Side-chain swaps in a minibinder against a Gallibacterium dithiol-disulfide isomerase

The target was a dithiol-disulfide isomerase from Gallibacterium.

Target sequence: MSKTAENQTYPLYQNSWVVRQSDPGEEGARNHLFETVYVQLDAHYNGTALSFHFSRKVEDKVEFSQQFNDLETLFKFLGESLDPVSLGLLGVKIGELNAQLGK

Starting binder sequence: NSPVEQVYLFHKFFIDQFKFQYMKLKTDKEKSEFVLSSAEGMARFVKGFREKDPSPKVAKALKKVAKLSKKTFVFYAPSEDVKAEVRRILDAA

The two are predicted to dock like this:
Amino acid sequence: MSKTAENQTYPLYQNSWVVRQSDPGEEGARNHLFETVYVQLDAHYNGTALSFHFSRKVEDKVEFSQQFNDLETLFKFLGESLDPVSLGLLGVKIGELNAQLGK
Amino acid sequence: NSPVEQVYLFHKFFIDQFKFQYMKLKTDKEKSEFVLSSAEGMARFVKGFREKDPSPKVAKALKKVAKLSKKTFVFYAPSEDVKAEVRRILDAA
Repeated sequence: MSKTAENQTYPLYQNSWVVRQSDPGEEGARNHLFETVYVQLDAHYNGTALSFHFSRKVEDKVEFSQQFNDLETLFKFLGESLDPVSLGLLGVKIGELNAQLGK
Repeated sequence: NSPVEQVYLFHKFFIDQFKFQYMKLKTDKEKSEFVLSSAEGMARFVKGFREKDPSPKVAKALKKVAKLSKKTFVFYAPSEDVKAEVRRILDAA
């Protein structure tokens, strides 16, 4: 088994957007805090199997991360979290990755 | 999983999640938007997967899931205008 085939990470999805976090003690809109949310999904290949890692960060702080070891639980989570167009494109990327790895 | 199996697995997961999320929607506007975005999502999958794997077996599987998805989304579409747009999207895929 080649070392280049082990412990590979494949980016599958990323997105970011700005949210307004109001200061509870502030009046009106002029004192709002703006933060950037980042979401990312990666596939990780350990030489034998694929796993998937989803994370959400606000600025530099990880607010949520989860690992998925099978497609059924992954797609259930993604269907609750992502729009259908993103799911369609993601299906293409996962299929391409499986073909590349001979799965 | 072979590429053909991946196509059918994606279709199954996509339709299962479509039905689950659809049942939470309350208005015809929400339902229409979700049906159309789901049709577009499946169309993007079919077009993209075909580009990555142009084999005849995959092409046949993609044609089948596009047709099955069209039937499903037409069934759930709340108006004739939405049904027509679903057909346009998936027939072009």

All structures and binding outcomes described here were predicted by a model, and none was measured.

1. The first mutant, D53V, came out far ahead of the starting design in the prediction. Asp53, in a binder loop, had made no stable contact with the target, whereas valine packed against target Ala99. A small nonpolar side chain probably suited that methyl group better than a carboxylate did. Binder Lys52 also gained contact with target Val92, while binder Phe13 left target Leu71. This mutant became the baseline.

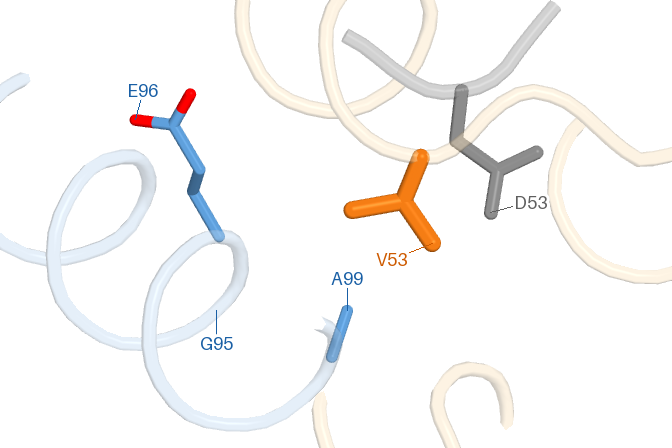
D53V beside target Gly95, Glu96 and Ala99, with the old side chain gray, the new one orange and target residues blue. Here and below, any dashes link polar atoms that lie close in one sampled model; the text counts only contacts that most of the models share.

2. N1M with G41A was computed to be strongly unfavorable. Binder Asn1, at the chain's tip, had only grazed target Lys103, and Gly41 in helix 2 had lightly touched target Pro84, Val85 and Gly88. The mutant could not be placed reliably on the target. Even a methyl group may have crowded position 41, although neither swap was tested alone.

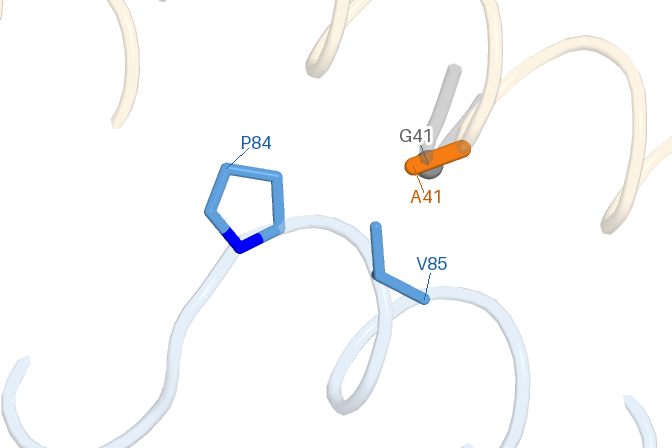
G41A with target Pro84 and Val85.

3. Combining Q17F and G41W gave a mutant predicted to bind much more weakly. Gln17 in binder helix 1 had rested on target Gly79, but with these swaps no trustworthy complex emerged. Both put large rings where the binder approached a target glycine, so either could have held the helices apart.

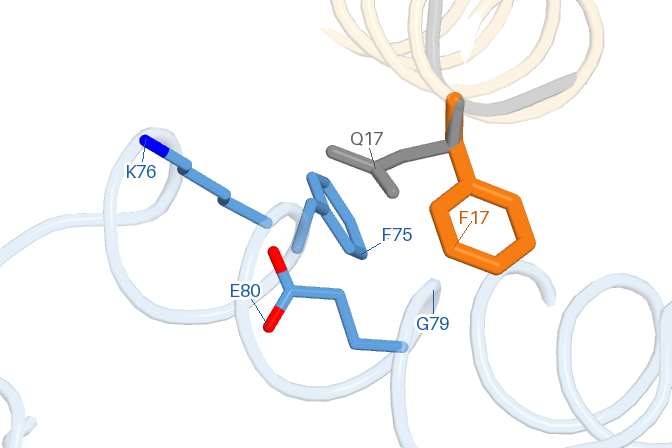
Q17F overlaid on the baseline pose, near target Phe75, Lys76, Gly79 and Glu80.

4. F45N fell far behind the baseline in the prediction. Phe45 in binder helix 2 had lain against target Gly88 and Gly91, and the asparagine mutant had no well-defined binding position. Glycines leave a helix's backbone exposed, offering a shallow bed for an aromatic ring. A short, polar amide presumably could not cover it.

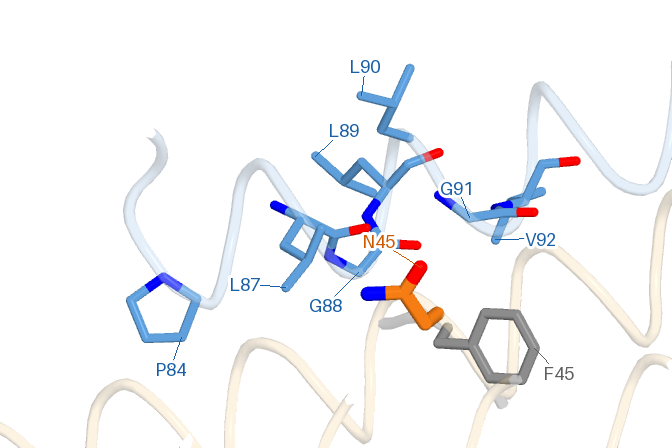
F45N superimposed on the baseline pose, with target Leu87, Gly88, Gly91 and Val92 among the residues shown.

5. N1Q with S37E left predicted binding about the same. Binder residue 1 traded a glancing contact with target Lys103 for one with Leu71. In helix 2, Ser37 had brushed target Pro84 and Val85; glutamate packed against Pro84 but brought its negative charge near target Asp83. Binder Arg44 also lost contact with target Val85. Gains and costs may have cancelled, and neither swap was kept.

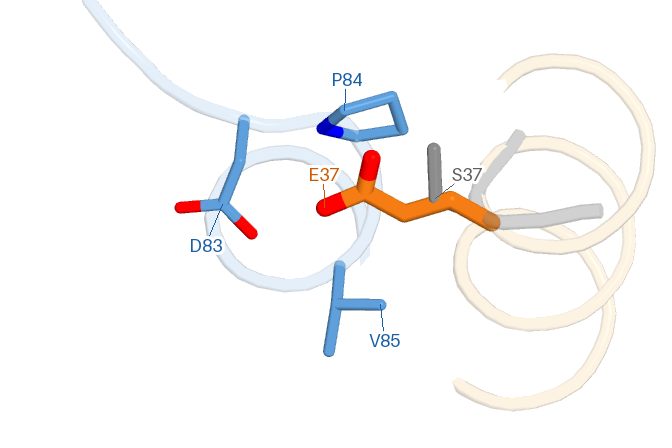
S37E next to target Asp83, Pro84 and Val85.

6. The swap R44F was expected to hurt badly. Arg44 in binder helix 2 had leaned on target Val85 and Leu89, and the mutant yielded no dependable complex. Nonpolar neighbors do not guarantee that a ring will fit. Arginine can lay its flexible stem on such residues while keeping its charged tip in water, which may have suited this site.

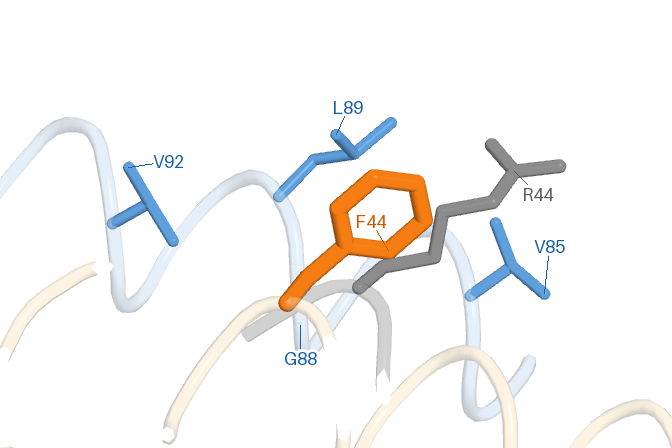
R44F with target Val85, Gly88, Leu89 and Val92.

7. The mutant carrying S38W and G41N was computed to be highly unfavorable. Ser38 in binder helix 2 had just reached target Pro84, which Gly41 also grazed, and after the swaps the binder's placement was uncertain. Alanine, tryptophan and asparagine at position 41 had now all accompanied large predicted losses. That suggested a lack of room, though each came with a second swap.

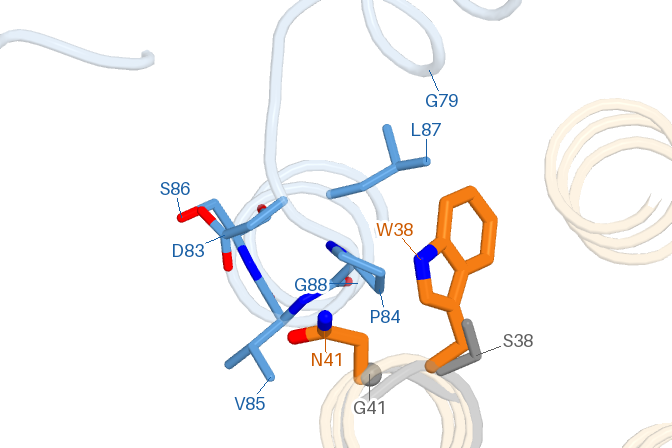
G41N and S38W overlaid on the baseline pose, near target Gly79 and Asp83 through Gly88.

8. F49I came out level with the baseline in the prediction. At this position in binder helix 2, isoleucine covered target Val92 and Gly95 as phenylalanine had, so a nonpolar side chain without a ring seemed sufficient. Binder Lys52 lost its contact with target Val92 and its salt bridge to Glu96 at no evident net cost. The baseline retained Phe49.

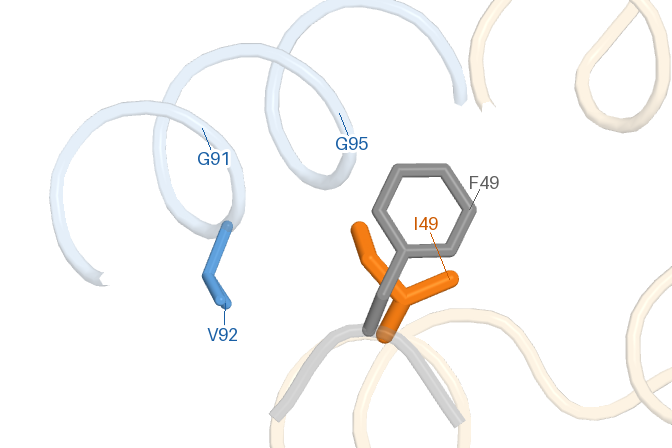
F49I facing target Gly91, Val92 and Gly95.

9. Together, F13G and F20K were predicted to make the binder bind more tightly. In helix 1, Phe13 had packed against target Phe75, a contact glycine gave up, while residue 20 had no consistent partner before or after. Binder Asn1 and Gln6 now reached target Leu71, and binder Leu9 moved from Leu71 to Glu72. Removing the ring at 13 may have let the helix settle, or lysine may have suited an exposed site; their shares could not be separated. Both swaps joined the baseline.

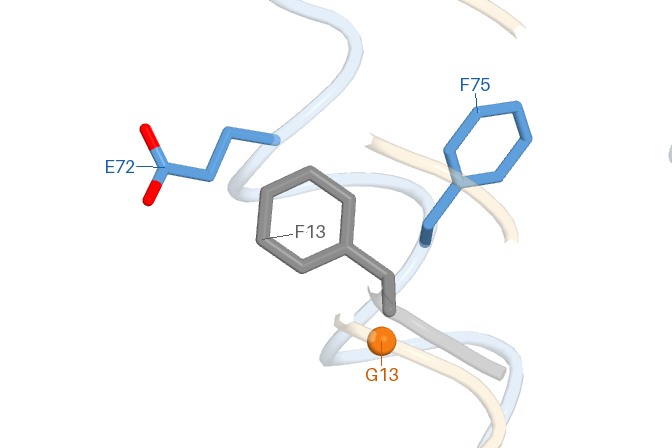
F13G opposite target Glu72 and Phe75.

10. The F45Q mutant was predicted to bind far more weakly. Glutamine made no lasting contact in place of the ring's packing on target Gly88 and Gly91, and the binder sat differently on the target. Being longer than asparagine did not make it a substitute, which pointed to a need for a broad, nonpolar face.

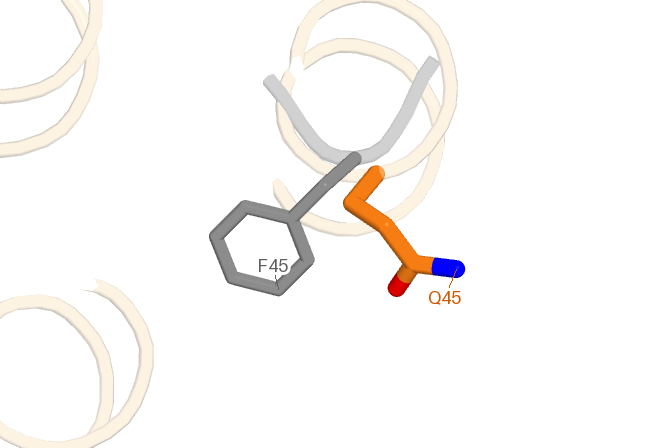
F45Q, with the baseline binder superimposed on the mutant's pose.

11. Q17G was computed to be favorable. Binder Gln17 had pressed on target Gly79, whereas glycine only skimmed Gly79 and Glu80. Further along helix 1, Lys20 gained packing against target Glu80, and Gln21 gained a hydrogen bond to the backbone of target Leu82, although Phe10 lost touch with target Gly88. Removing the side chain plausibly let its neighbors approach the target more closely. The swap was carried into the baseline.

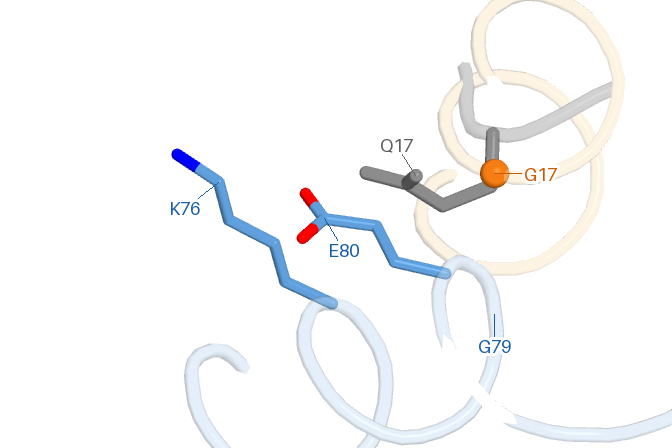
Q17G with target Lys76, Gly79 and Glu80.

12. L9F made little difference to predicted binding. Leu9 in binder helix 1 had touched target Glu72 and Phe75, and phenylalanine kept only Glu72. Binder Asn1 left target Leu71, while binder Lys20 moved away from the like charge of target Lys76. The larger ring apparently offered no net benefit, and leucine stayed.

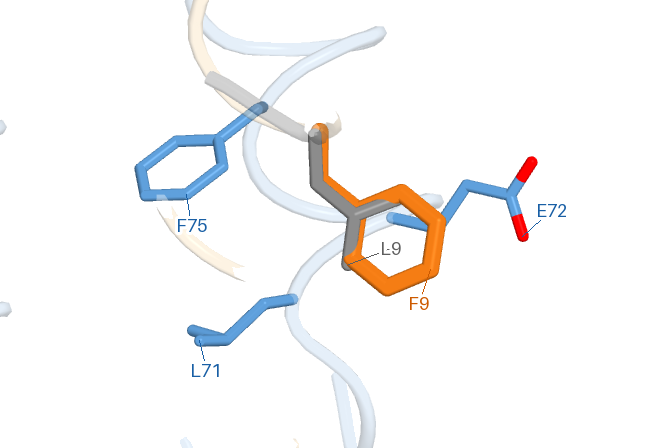
L9F near target Leu71, Glu72 and Phe75.

13. Q21R was computed to be roughly neutral. Arginine in binder helix 1 preserved glutamine's hydrogen bonds to the backbone of target Gly79 and Leu82, and added packing against Glu80. Binder Lys12 replaced Lys20 as the positive charge close to target Lys76. Glutamine and arginine both donate hydrogen bonds, which may explain the tie. The baseline was unchanged.

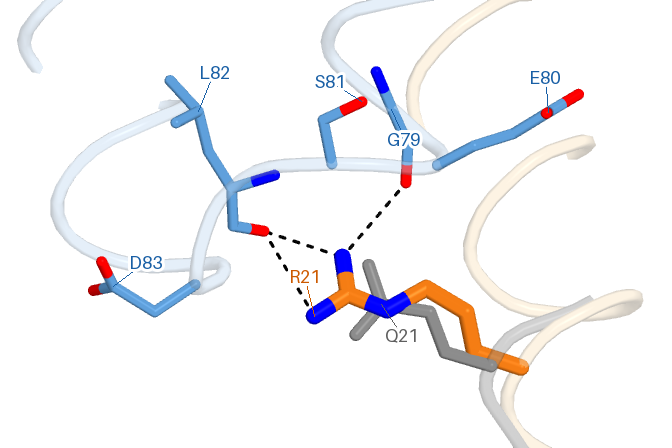
Q21R alongside target Gly79 through Asp83.

14. F10H was expected to hurt severely. Phe10 in binder helix 1 had nestled among target Phe75, Leu87 and Gly91. Histidine held no stable contact, and the binder adopted another orientation. Although aromatic, histidine is smaller and more polar, and was probably a poor match for this greasy patch.

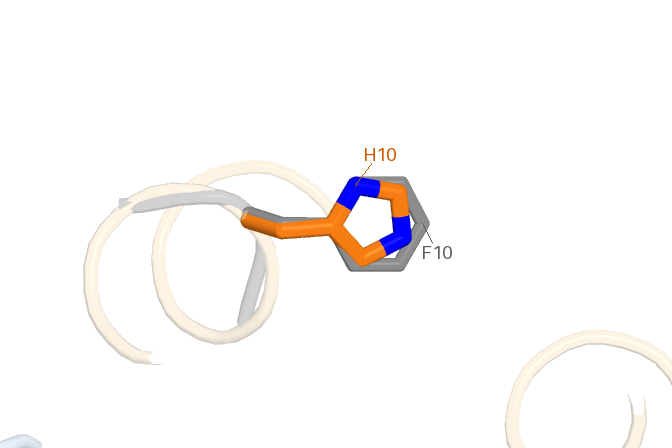
F10H, with the baseline binder overlaid on the mutant's pose.

15. N1W with S38L came out far behind in the prediction. Binder Trp1 kept asparagine's contact with target Leu71 and added target Phe52 and Asp70, while Leu38 packed on target Pro84 as serine had. Binder Phe10 and Ser37 picked up target Gly88 and Pro84 respectively, Leu9 lost target Phe75, and Lys20 drew away from target Lys76. These contacts did not explain so large a loss, and neither swap could be singled out.

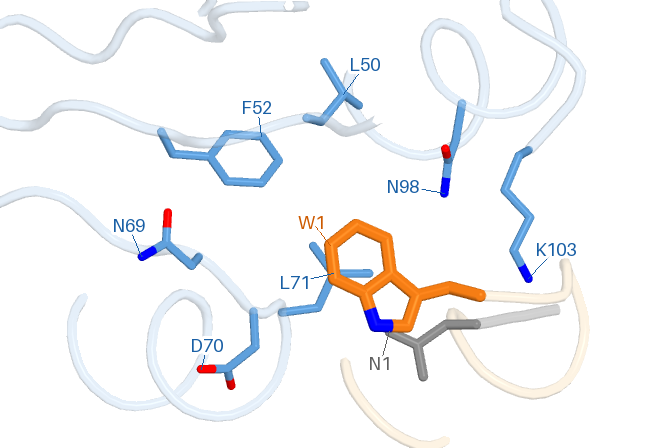
N1W among target residues including Phe52, Asp70, Leu71 and Asn98.

16. F45Q, tried again on the baseline that now included Gly17, was computed to be very unfavorable. The packing on target Gly88 and Gly91 vanished without a steady replacement. Binder Gln6 also lost its packing on target Asn98, as did binder Arg44 on target Val85, suggesting that the ring helped to seat both helices.

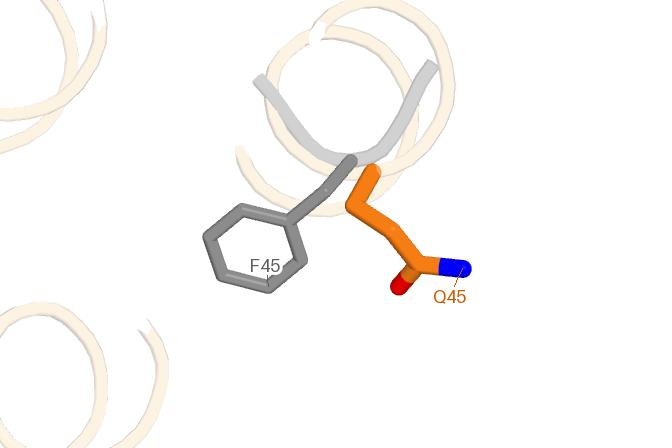
F45Q, with the Gly17 baseline laid over the mutant's pose.

17. L9I with Q21N finished about even with the baseline in the prediction. Binder Ile9 kept target Glu72 and exchanged Phe75 for Leu71. Binder Asn21 hydrogen-bonded to the backbone of target Gly79 and Glu80 instead of Gly79 and Leu82. Binder Asn1 lost target Leu71, and Lys20 was no longer near target Lys76. These conservative swaps seemed to do similar jobs with shifted partners, and neither was kept.

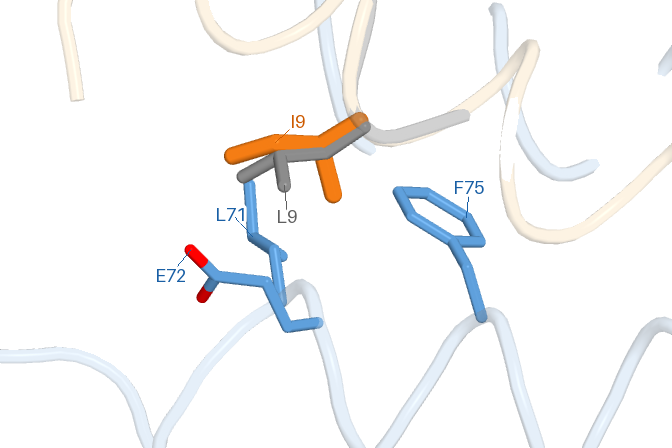
L9I with target Leu71, Glu72 and Phe75.

The best design overall was mutant 11, which carried D53V, F13G, F20K and Q17G. It came out far ahead of the starting design in the prediction, and its interface was modelled with confidence.

Final binder sequence: NSPVEQVYLFHKGFIDGFKKQYMKLKTDKEKSEFVLSSAEGMARFVKGFREKVPSPKVAKALKKVAKLSKKTFVFYAPSEDVKAEVRRILDAA

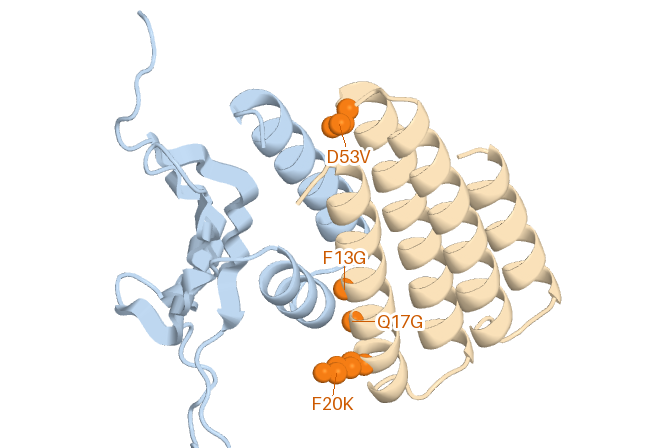
The final complex, with the target pale blue, the binder pale orange and the side chains that differ from the start as orange spheres.

Against this target, the predictions favored large nonpolar rings at binder positions 10 and 45, with Phe10 on target Phe75, Leu87 and Gly91, and Phe45 over target Gly88 and Gly91. They preferred arginine to phenylalanine at 44, beside target Val85 and Leu89, and valine to aspartate at 53. Position 49 accepted phenylalanine or isoleucine, position 9 took several nonpolar side chains, and position 21 took several hydrogen-bond donors directed at the target backbone.

Small residues appeared to matter too. The predictions favored glycine at 17, facing target Gly79, and glycine at 13 together with Lys20, which formed a salt bridge to target Glu80 in the final model. They argued against polar replacements at 10 and 45. Less certainly, because those swaps always came in pairs, they also argued against adding bulk at binder Ser38 and Gly41, near target Pro84.